# A nanobody against methionine aminopeptidase, swap by swap

The target was methionine aminopeptidase from *Saccharolobus solfataricus*.

Target sequence: MTEDELNKLLLAGKIAAKARDEVSLDVKASAKVLDICEEVESIIIENKAFPSFPCNISINSEAAHYSPTINDEKRIPEGAVVKLDLGAHIDGFISDTAITISLDSRYQRLLDASKTALEAAITNFKAGLSIGEIGRVIEKVIRAQGYKPIRNLGGHLIRRYELHAGVFIPNVYERGLGVIQSDSVYAIEPFATDGGGEVVEGKSITIYSLKNPNIKGLSSRENELIDFIYTRFNYLPFSERWLKEFSTNVDELRNNIKNLVKKGALRGYPILIEIKKGVVSQFEHTVIVKGDSIIVSTKSL

Starting nanobody, numbered sequentially rather than by an antibody scheme: QVQLVESGGGVVQPGRSLRLSCAASGFTFSYYDMGWYRQAPGKQRELVASISSSGGSTNYADSVKGRFTISRDNSKNTMYLQMNSLKPEDTAVYYCAAGRYYHWGLSYDYWGQGTQVTVSS

Predicted complex (target, then binder):
């Protein structure tokens, strides 16, 4: 990791933390989810970075993977538990962070469970430690509060233009996952729930990424859309909201996206929902491992 | 050491049934979503069916819906695929796989060596 790469990671982290902390104050009952996520994305762009993925805003039993659609009218319910998940990148050097806001004081202990688990995980995070021991730390903290960790969802290794680079950071103890590497970047994201501790896919798909740009049998218009996606987002996730420059006809755009997913050119990310419809809390930081040191790039200032 | 070992493959006539098993060891089976994939000669590997870590949710490829049933027994660290009304198009090597959701989708980290299923007259 060069000094230039490290500086880009740190700056992307500061920008994401700024967006997270400023916009979280606007998460209120009746607020439009579209307004919240566009504000996040605007702060990132105004600070000379790009969103590393579409702003996620997940409510109650939704754990992840909802981003507002074009002209989305969805509003925050009264008493909602809201996960705001966002990231920034500079030249593909990524930050990924999330916060949970509860509009219902009865869920504060649930929030504290995932937040404290994140803090404990970071305190123990070091090169050479077994990855499964991070899961043990997270699991112990969450269960001690009377909640369950989500066992089939977790954090991940990050590389340039790769949000998920092939290493899983669990929320439960597990053996045989290898060790934390120096000179590496990880997302640590404990998920706590009062439900069953497992996510399943829902039906809504609002986030996509490029999977295979070389699929044959595509129309000229479909190939133009793939080229537009690759040029603007590389292999990073994107929202239909970011494709308005390509096409102002929303129905045509949605049909093109649907066809490209069906043909295997794009991947869709279905919403993830707690299996028993339990309420989910998530807190997330991006952590840089350099030598014997840990840097939380998304730490509040 | 992680192992996924498939069994139950063979040669059968169209319309018959087979039951595949996947025995797992070396990891905490109940933490993983499981899937059956297949690969026919000259074709890409494709998902056939998947099952959540608790067994509470299943998903099937359109080509097998209504004919195949995925299940798991977490007390025995075993996943199953019941394959009914087999067709020649089902001929493939069948692989079991184990994975979890990263923030950015399901990723299968562990794979078996495969078992051959052949459906022919």
């Amino acid at each position: 990791m060069t000094e230039d790469e490290l500086n880009k990671l740190l700056l992307a982290g500061k920008i994401a933390a700024k967006a997270r902390d400023e916009v979280s104050l606007d998460v209120k009952a009746s607020a439009k989810v579209l307004d919240i996520c566009e504000e996040v994305e605007s702060i990132i762009i105004e600070n000379k970075a790009f969103p590393s993925f579409p702003c996620n805003i997940s409510i109650n039993s939704e754990a992840a993977h909802y981003s507002p659609t074009i002209n989305d009218e969805k509003r925050i319910p009264e008493g909602a538990v809201v996960k705001l998940d966002l990231g920034a990148h500079i030249d593909g050097f990524i930050s990924d962070t999330a916060i949970t806001i509860s509009l219902d004081s009865r869920y504060q202990r649930l929030l504290d469970a995932s937040k404290t688990a994140l803090e404990a995980a970071i305190t123990n995070f070091k090169a050479g430690l077994s990855i499964g021991e991070i899961g043990r730390v997270i699991e112990k903290v969450i269960r001690a509060q009377g909640y369950k960790p989500i066992r089939n969802l977790g954090g991940h290794l990050i590389r340039r233009y790769e949000l998920h680079a092939g290493v899983f950071i669990p929320n439960v103890y597990e053996r045989g996952l290898g060790v934390i590497q120096s000179d590496s970047v990880y997302a640590i994201e404990p998920f706590a729930t009062d439900g069953g501790g497992e996510v399943v896919e829902g039906k809504s798909i609002t986030i996509y990424s490029l999977k295979n740009p070389n699929i044959k049998g595509l129309s000229s218009r479909e190939n133009e859309l793939i080229d537009f996606i690759y040029t603007r987002f590389n292999y990073l996730p994107f929202s239909e909201r970011w494709l308005k420059e390509f096409s102002t006809n929303v129905d045509e755009l949605r049909n093109n996206i649907k066809n490209l997913v069906k043909k295997g050119a794009l991947r869709g990310y279905p919403i993830l929902i707690e299996i028993k419809k339990g309420v989910v809390s998530q807190f997330e930081h991006t952590v840089i491992v350099k030598g014997d040191s840990i840097i939380v790039s998304t730490k509040s200032l | 050491q992680v192992q996924l070992v498939e069994s139950g493959g063979g040669v059968v006539q169209p319309g018959r049934s087979l039951r595949l098993s996947c025995a797992a060891s070396g990891f905490t089976f109940s933490y993983y979503d499981m899937g059956w994939y297949r690969q026919a000669p000259g074709k890409q590997r494709e998902l056939v069916a998947s099952i959540s870590s608790s067994g509470g949710s299943t998903n099937y490829a359109d080509s097998v819906k209504g004919r195949f049933t995925i299940s798991r027994d977490n007390s025995k660290n075993t996943m199953y695929l019941q394959m009914n009304s087999l067709k020649p198009e089902d001929t493939a090597v069948y692989y079991c796989a184990a994975g979890r959701y990263y923030h950015w989708g399901l990723s299968y980290d562990y794979w078996g060596q495969g078992t051959q299923v052949t459906v022919s007259s």

All structures and outcomes here were predicted by computation, and none was measured in an experiment.

## CDR3 and the target's acidic cluster

The first candidate combined S57->T in CDR2 with H103->E in CDR3, and was predicted to impair binding relative to the start. Binder position 57 rested against target V200 as either serine or threonine. The larger change was at 103, where the histidine had hydrogen-bonded to target D85 and E189. The glutamate found new hydrogen bonds to target G154 and H156, but its negative charge lay close to a cluster of target acids: D85, D96, E189 and E284. Repulsion there may have outweighed the new bonds. The starting design remained the current lead.

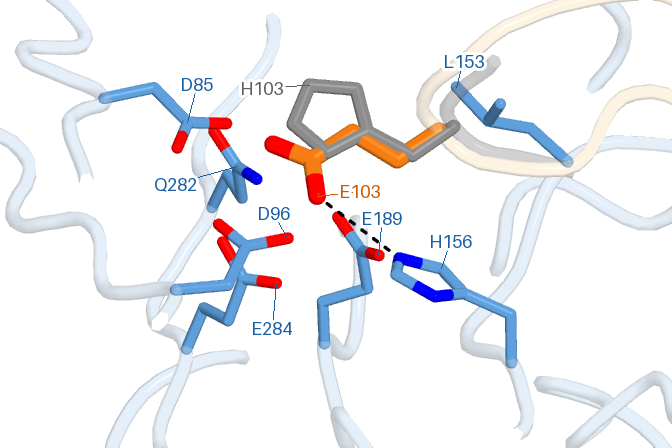
The H103->E swap beside target D85, D96, H156, E189 and E284, with the old side chain in gray, the new one in orange and target residues in blue. The close-ups each come from a single predicted structure, whose polar contacts are dashed; the text counts only contacts that most of the models share.

## Position 104 and the aromatic pocket

Pairing H103->E with its CDR3 neighbour W104->Y was predicted to be slightly beneficial. This time the glutamate was modelled against target H164, without the close approach to the acids. The tryptophan had occupied a largely aromatic and hydrophobic pocket formed by target F53, H65, L163, I207, P237 and Y269. Tyrosine kept those contacts, touched target H164 and added a hydrogen bond to target N56. Binder R100 also gained a hydrogen bond to the backbone of target R151. Neither swap could be credited alone, and both entered the current lead.

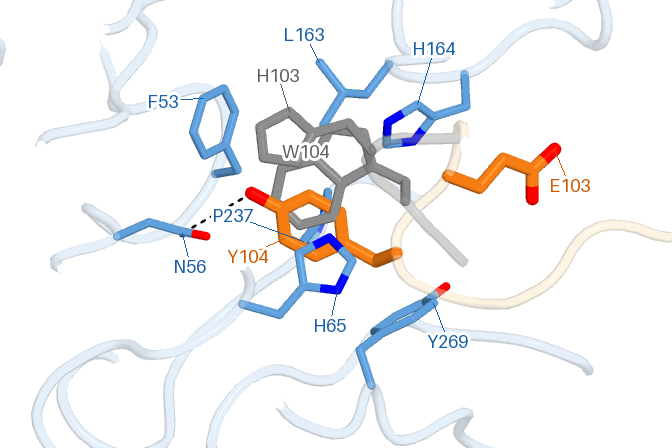
W104->Y and H103->E among target F53, N56, H65, L163, H164, P237 and Y269.

The next candidate carried G56->D in CDR2 and Y104->W, and was predicted to be slightly deleterious. The glycine had only grazed target I275, whereas aspartate formed a salt bridge with target K276. Tryptophan filled the pocket again but gave up the tyrosine's contacts with target N56 and H164. The new charge pair may have been too little to compensate, and neither swap was kept.

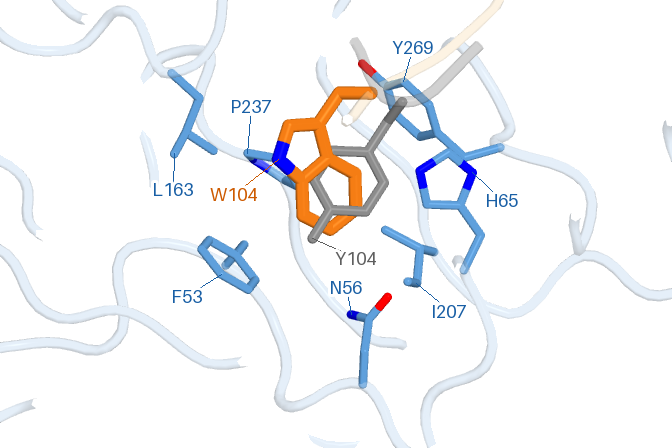
Y104->W with target F53, N56, H65, L163, I207, P237 and Y269.

With S52->T in CDR2 as its partner, Y104->W was predicted to impair binding. Threonine made a hydrogen bond to target E198, which the serine had only brushed, and binder E103 gained a backbone hydrogen bond with target G154. Position 104 again lost target N56 and H164. These mixed changes did not clearly explain the setback, and the current lead stood.

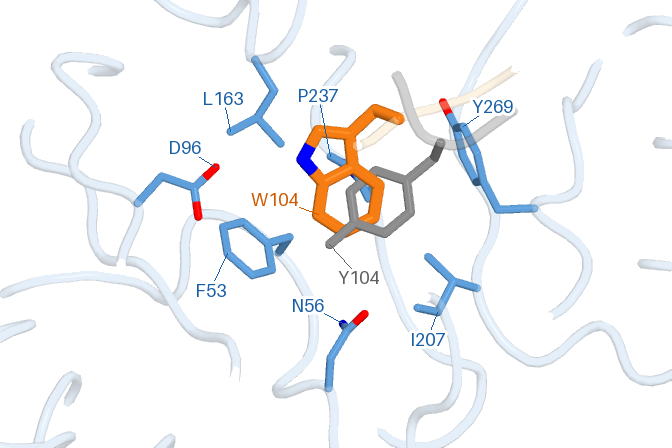
Y104->W surrounded by target F53, N56, D96, L163, I207, P237 and Y269.

Another candidate joined Y104->W to S107->E, farther along CDR3, and was predicted to improve binding. Serine 107 had no stable partner, but the longer, negatively charged glutamate reached target R267 in a salt bridge. The tryptophan lost target N56 and Y269, yet stayed against target H164 and bonded to it through its own backbone. Binder E103 gained the backbone bond with target G154, while binder R100 lost its bond to target R151. Since Y104->W had also appeared in unfavourable pairs, the salt bridge was a plausible source of the gain. The current lead now carried E103, W104 and E107.

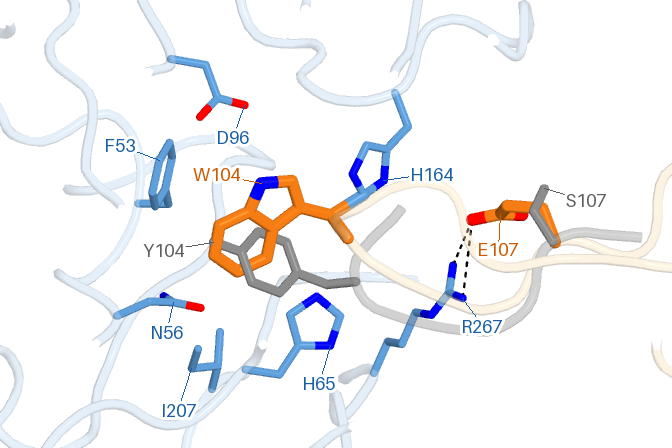
Y104->W and S107->E with target F53, N56, H65, H164, I207 and R267.

## CDR3 contacts from target H156 to R267

Swapping Y102->F in CDR3 together with E107->S was predicted to be deleterious. Without its hydroxyl, the ring at 102 kept target H164 and F168 and met H156, but left G166 and V167. Serine at 107 gave up the salt bridge to target R267, and binder E103 lost its backbone bond with target G154. The result fitted a useful role for the R267 contact, although the ring change could also have contributed. The current lead was retained.

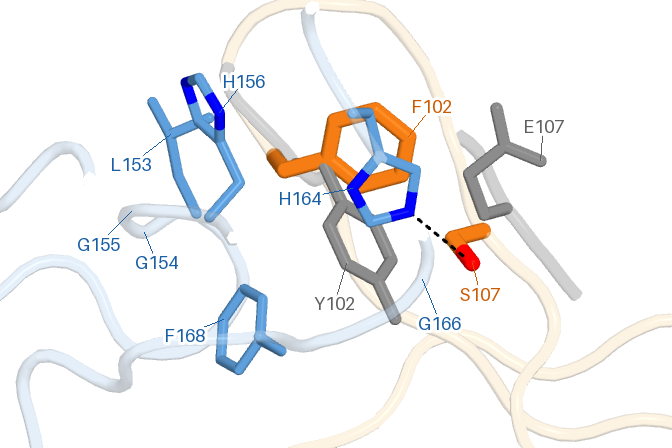
The Y102->F and E107->S candidate, with target G154, H156, H164, G166 and F168.

The combination of S50->R in CDR2 with E103->G and E107->Y was predicted to be beneficial. Arginine formed a salt bridge with target E201 from a position that had made no lasting contact. In the current lead's model, binder E103 had lain close to the acidic cluster, so glycine removed a likely repulsion while making only light contact itself. Tyrosine at 107 traded the salt bridge for packing against target H164 and R267, a reminder that arginine can accommodate an aromatic ring as well as an acid. Any of these changes might have helped, and all three were carried forward.

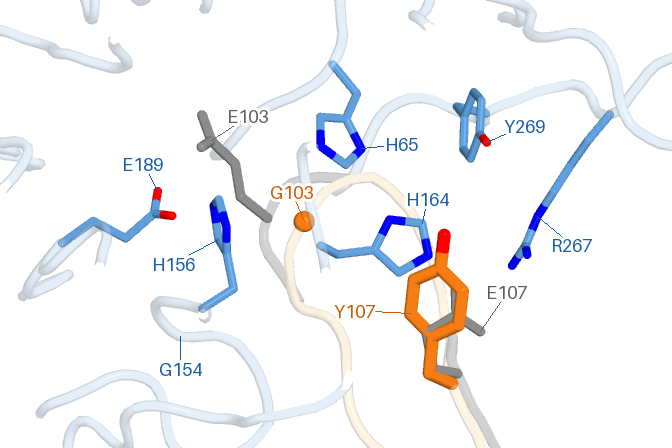
E103->G and E107->Y with target H65, G154, H156, H164, E189, R267 and Y269.

On its own, Y102->H was predicted to improve binding slightly. The tyrosine had spread across target H156, H164, G166, V167 and F168, while histidine leaned only on F168. The gain belonged to this swap, but the reduced contact did not explain it. A smaller polar ring may simply have been easier to accommodate. H102 joined the current lead.

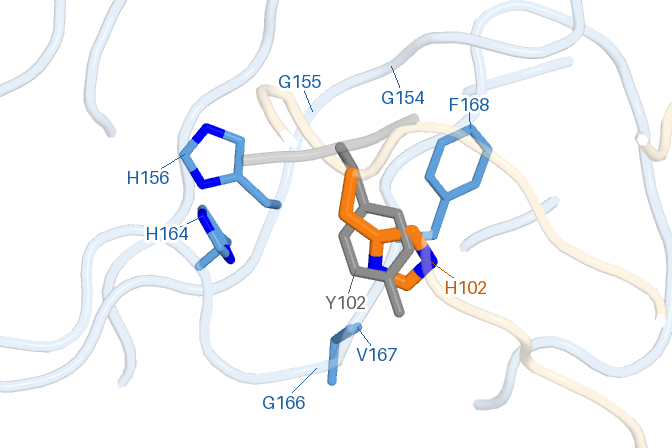
Y102->H beside target H156, H164, G166, V167 and F168.

## The ring positions 102 and 104

For S53->G in CDR2 with W104->F, the prediction was slightly beneficial. Glycine gave up the serine's side-chain hydrogen bonds to target R151 and E198 but kept the backbone bond to E198. Binder S30 also lost its bond to target R151. Phenylalanine held most of the pocket, exchanging target H164 for P237 and adding a backbone hydrogen bond to target H65, while binder Y107 settled against target R267 again. A single nonpolar ring thus seemed sufficient for the pocket. Both swaps went into the current lead.

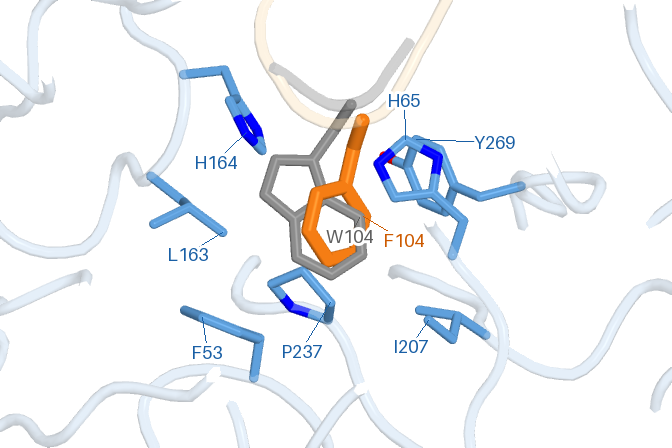
W104->F among target F53, H65, L163, H164, I207, P237 and Y269.

A candidate with H102->W, Y108->W and Y110->H, all in CDR3, was predicted to impair binding severely. Tryptophan at 102 added target H156 and H164 to the histidine's contacts with G166 and F168. However, binder G103 lost the backbone bond it had been making with target G154, and binder Y107 came away from target R267. Position 108 had no stable contact in either form, and position 110 lost a glancing one with target L177. The bulky ring may have displaced the loop, though the other swaps could also have altered its shape. None was kept.

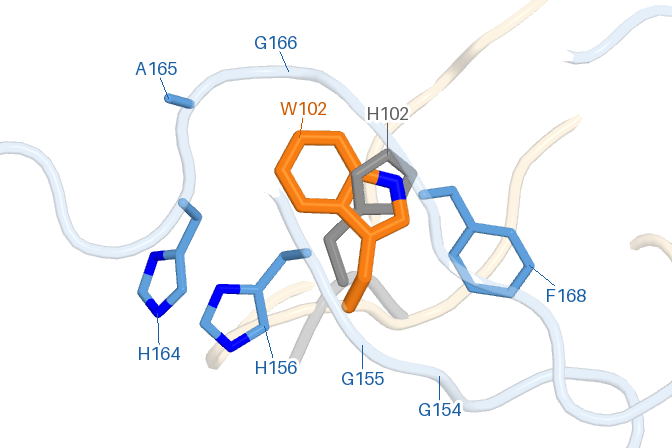
H102->W next to target G154, H156, H164, G166 and F168.

Y31->I in CDR1 and F104->T together were predicted to be deleterious. Isoleucine stayed on target R151 and exchanged target V172 for E174. Threonine gained hydrogen bonds to target H164 but no longer reached target F53, L163, I207 or P237. Leaving so much hydrophobic surface unfilled was a likely cost, although the CDR1 swap may have shared the blame. The current lead did not change.

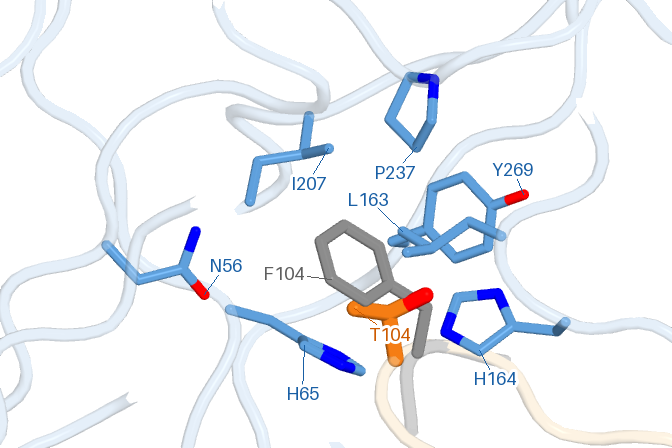
F104->T with target N56, H65, L163, H164, I207, P237 and Y269.

The pairing of R100->N in CDR3 with F104->Y was predicted to impair binding. Asparagine still lay against target N152 and F168 but, being uncharged, could not keep the salt bridge to target E174. Tyrosine preserved the pocket contacts and added target H164 and the bond to N56. Elsewhere, binder T28 bonded to target E174 and binder Y107 touched target G166, while binder G53 and G103 lost their backbone bonds to target E198 and G154. Because tyrosine had been tolerated at 104 earlier, the missing arginine was the more likely cause. The candidate was set aside.

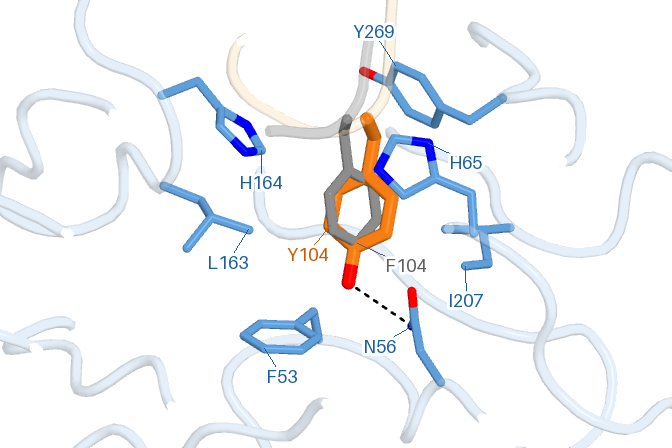
F104->Y with target F53, N56, H65, L163, H164, I207 and Y269.

## Charges around the acidic cluster and target H156

Combining S57->D, G103->K and Y108->W was predicted to be deleterious. Lysine looked well matched to its surroundings, forming salt bridges with target D85, D96, E189 and E284. Yet position 103 lost its backbone bond with target G154, binder R50 lost its salt bridge to target E201, and binder F104 and L106 lost backbone bonds to target H65 and R267. Aspartate 57 stayed on target V200, and position 108 still had no stable partner. The lost bonds, or the cost of stripping water from the charges, may have outweighed the attraction. The current lead was kept.

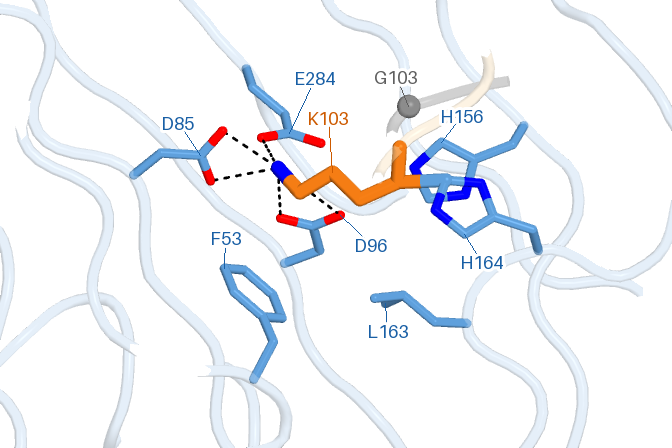
G103->K among target F53, D85, D96, H156, L163, H164 and E284.

When H102->E accompanied Y108->W and Y110->H, the candidate was predicted to impair binding. Glutamate made wider contact than histidine, with hydrogen bonds to target H164 and the backbone of target V167 and F168. Binder G103 and L106, however, lost their backbone bonds to target G154 and R267, and binder S57 shifted from target V200 to I275. Positions 108 and 110 made no stable contact. The setback was smaller than with tryptophan at 102 and the same two companions, suggesting that bulk there was the greater burden. These swaps were not adopted.

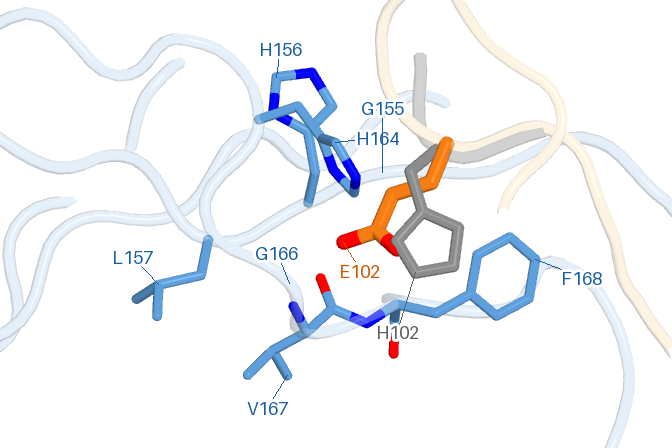
H102->E beside target H156, H164, G166, V167 and F168.

## The whole interface

The best design overall was the lead established by S53->G and W104->F. It differed from the start by S50->R, S53->G, Y102->H, H103->G, W104->F and S107->Y. Together these were predicted to improve binding greatly, and the interface was modelled with confidence.

Final sequence: QVQLVESGGGVVQPGRSLRLSCAASGFTFSYYDMGWYRQAPGKQRELVARISGSGGSTNYADSVKGRFTISRDNSKNTMYLQMNSLKPEDTAVYYCAAGRYHGFGLYYDYWGQGTQVTVSS

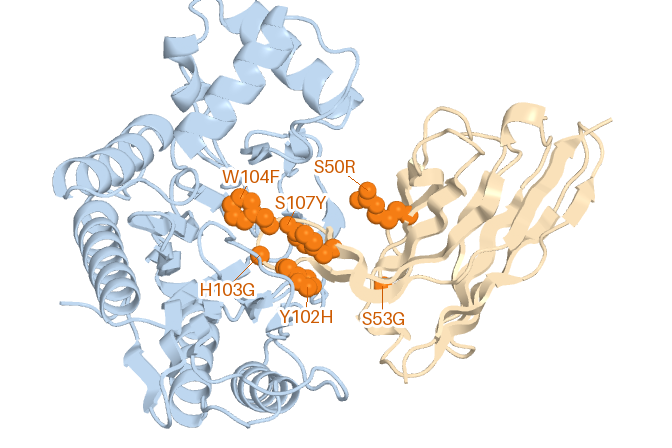
The final complex, with the target in pale blue, the binder in pale orange and the side chains that differ from the start as orange spheres.

The predictions favoured an interface carried mainly by CDR3. Binder Y101, which was never varied, paired its backbone with target N152 and G154 and lay against target L153, V199 and L272. Around it, the preferred residues were arginine at 100 facing target E174, a compact histidine at 102 against target F168, and glycine at 103 bonding through its backbone to target H65 and G154. Position 104 suited an aromatic ring, with phenylalanine in the best combination, and position 107 suited a side chain able to reach target R267. Support came from binder Y31 on target R151 and V172, binder R50 opposite target E201, and binder G53 and S54 bonded to target E198.

The predictions tended to disfavour tryptophan at 102, a small polar residue at 104 and loss of the positive charge at 100. A charge at 103 called for caution, since glutamate appeared in interim leads but neither it nor lysine featured in the best design. Candidates that altered 108 or 110 were all predicted to be deleterious. Most of these preferences were inferred from combined swaps, and only histidine over tyrosine at 102 was tested alone against a lead. Across the later candidates, the predictions favoured preserving CDR3's backbone hydrogen bonds over adding side-chain contacts at their expense.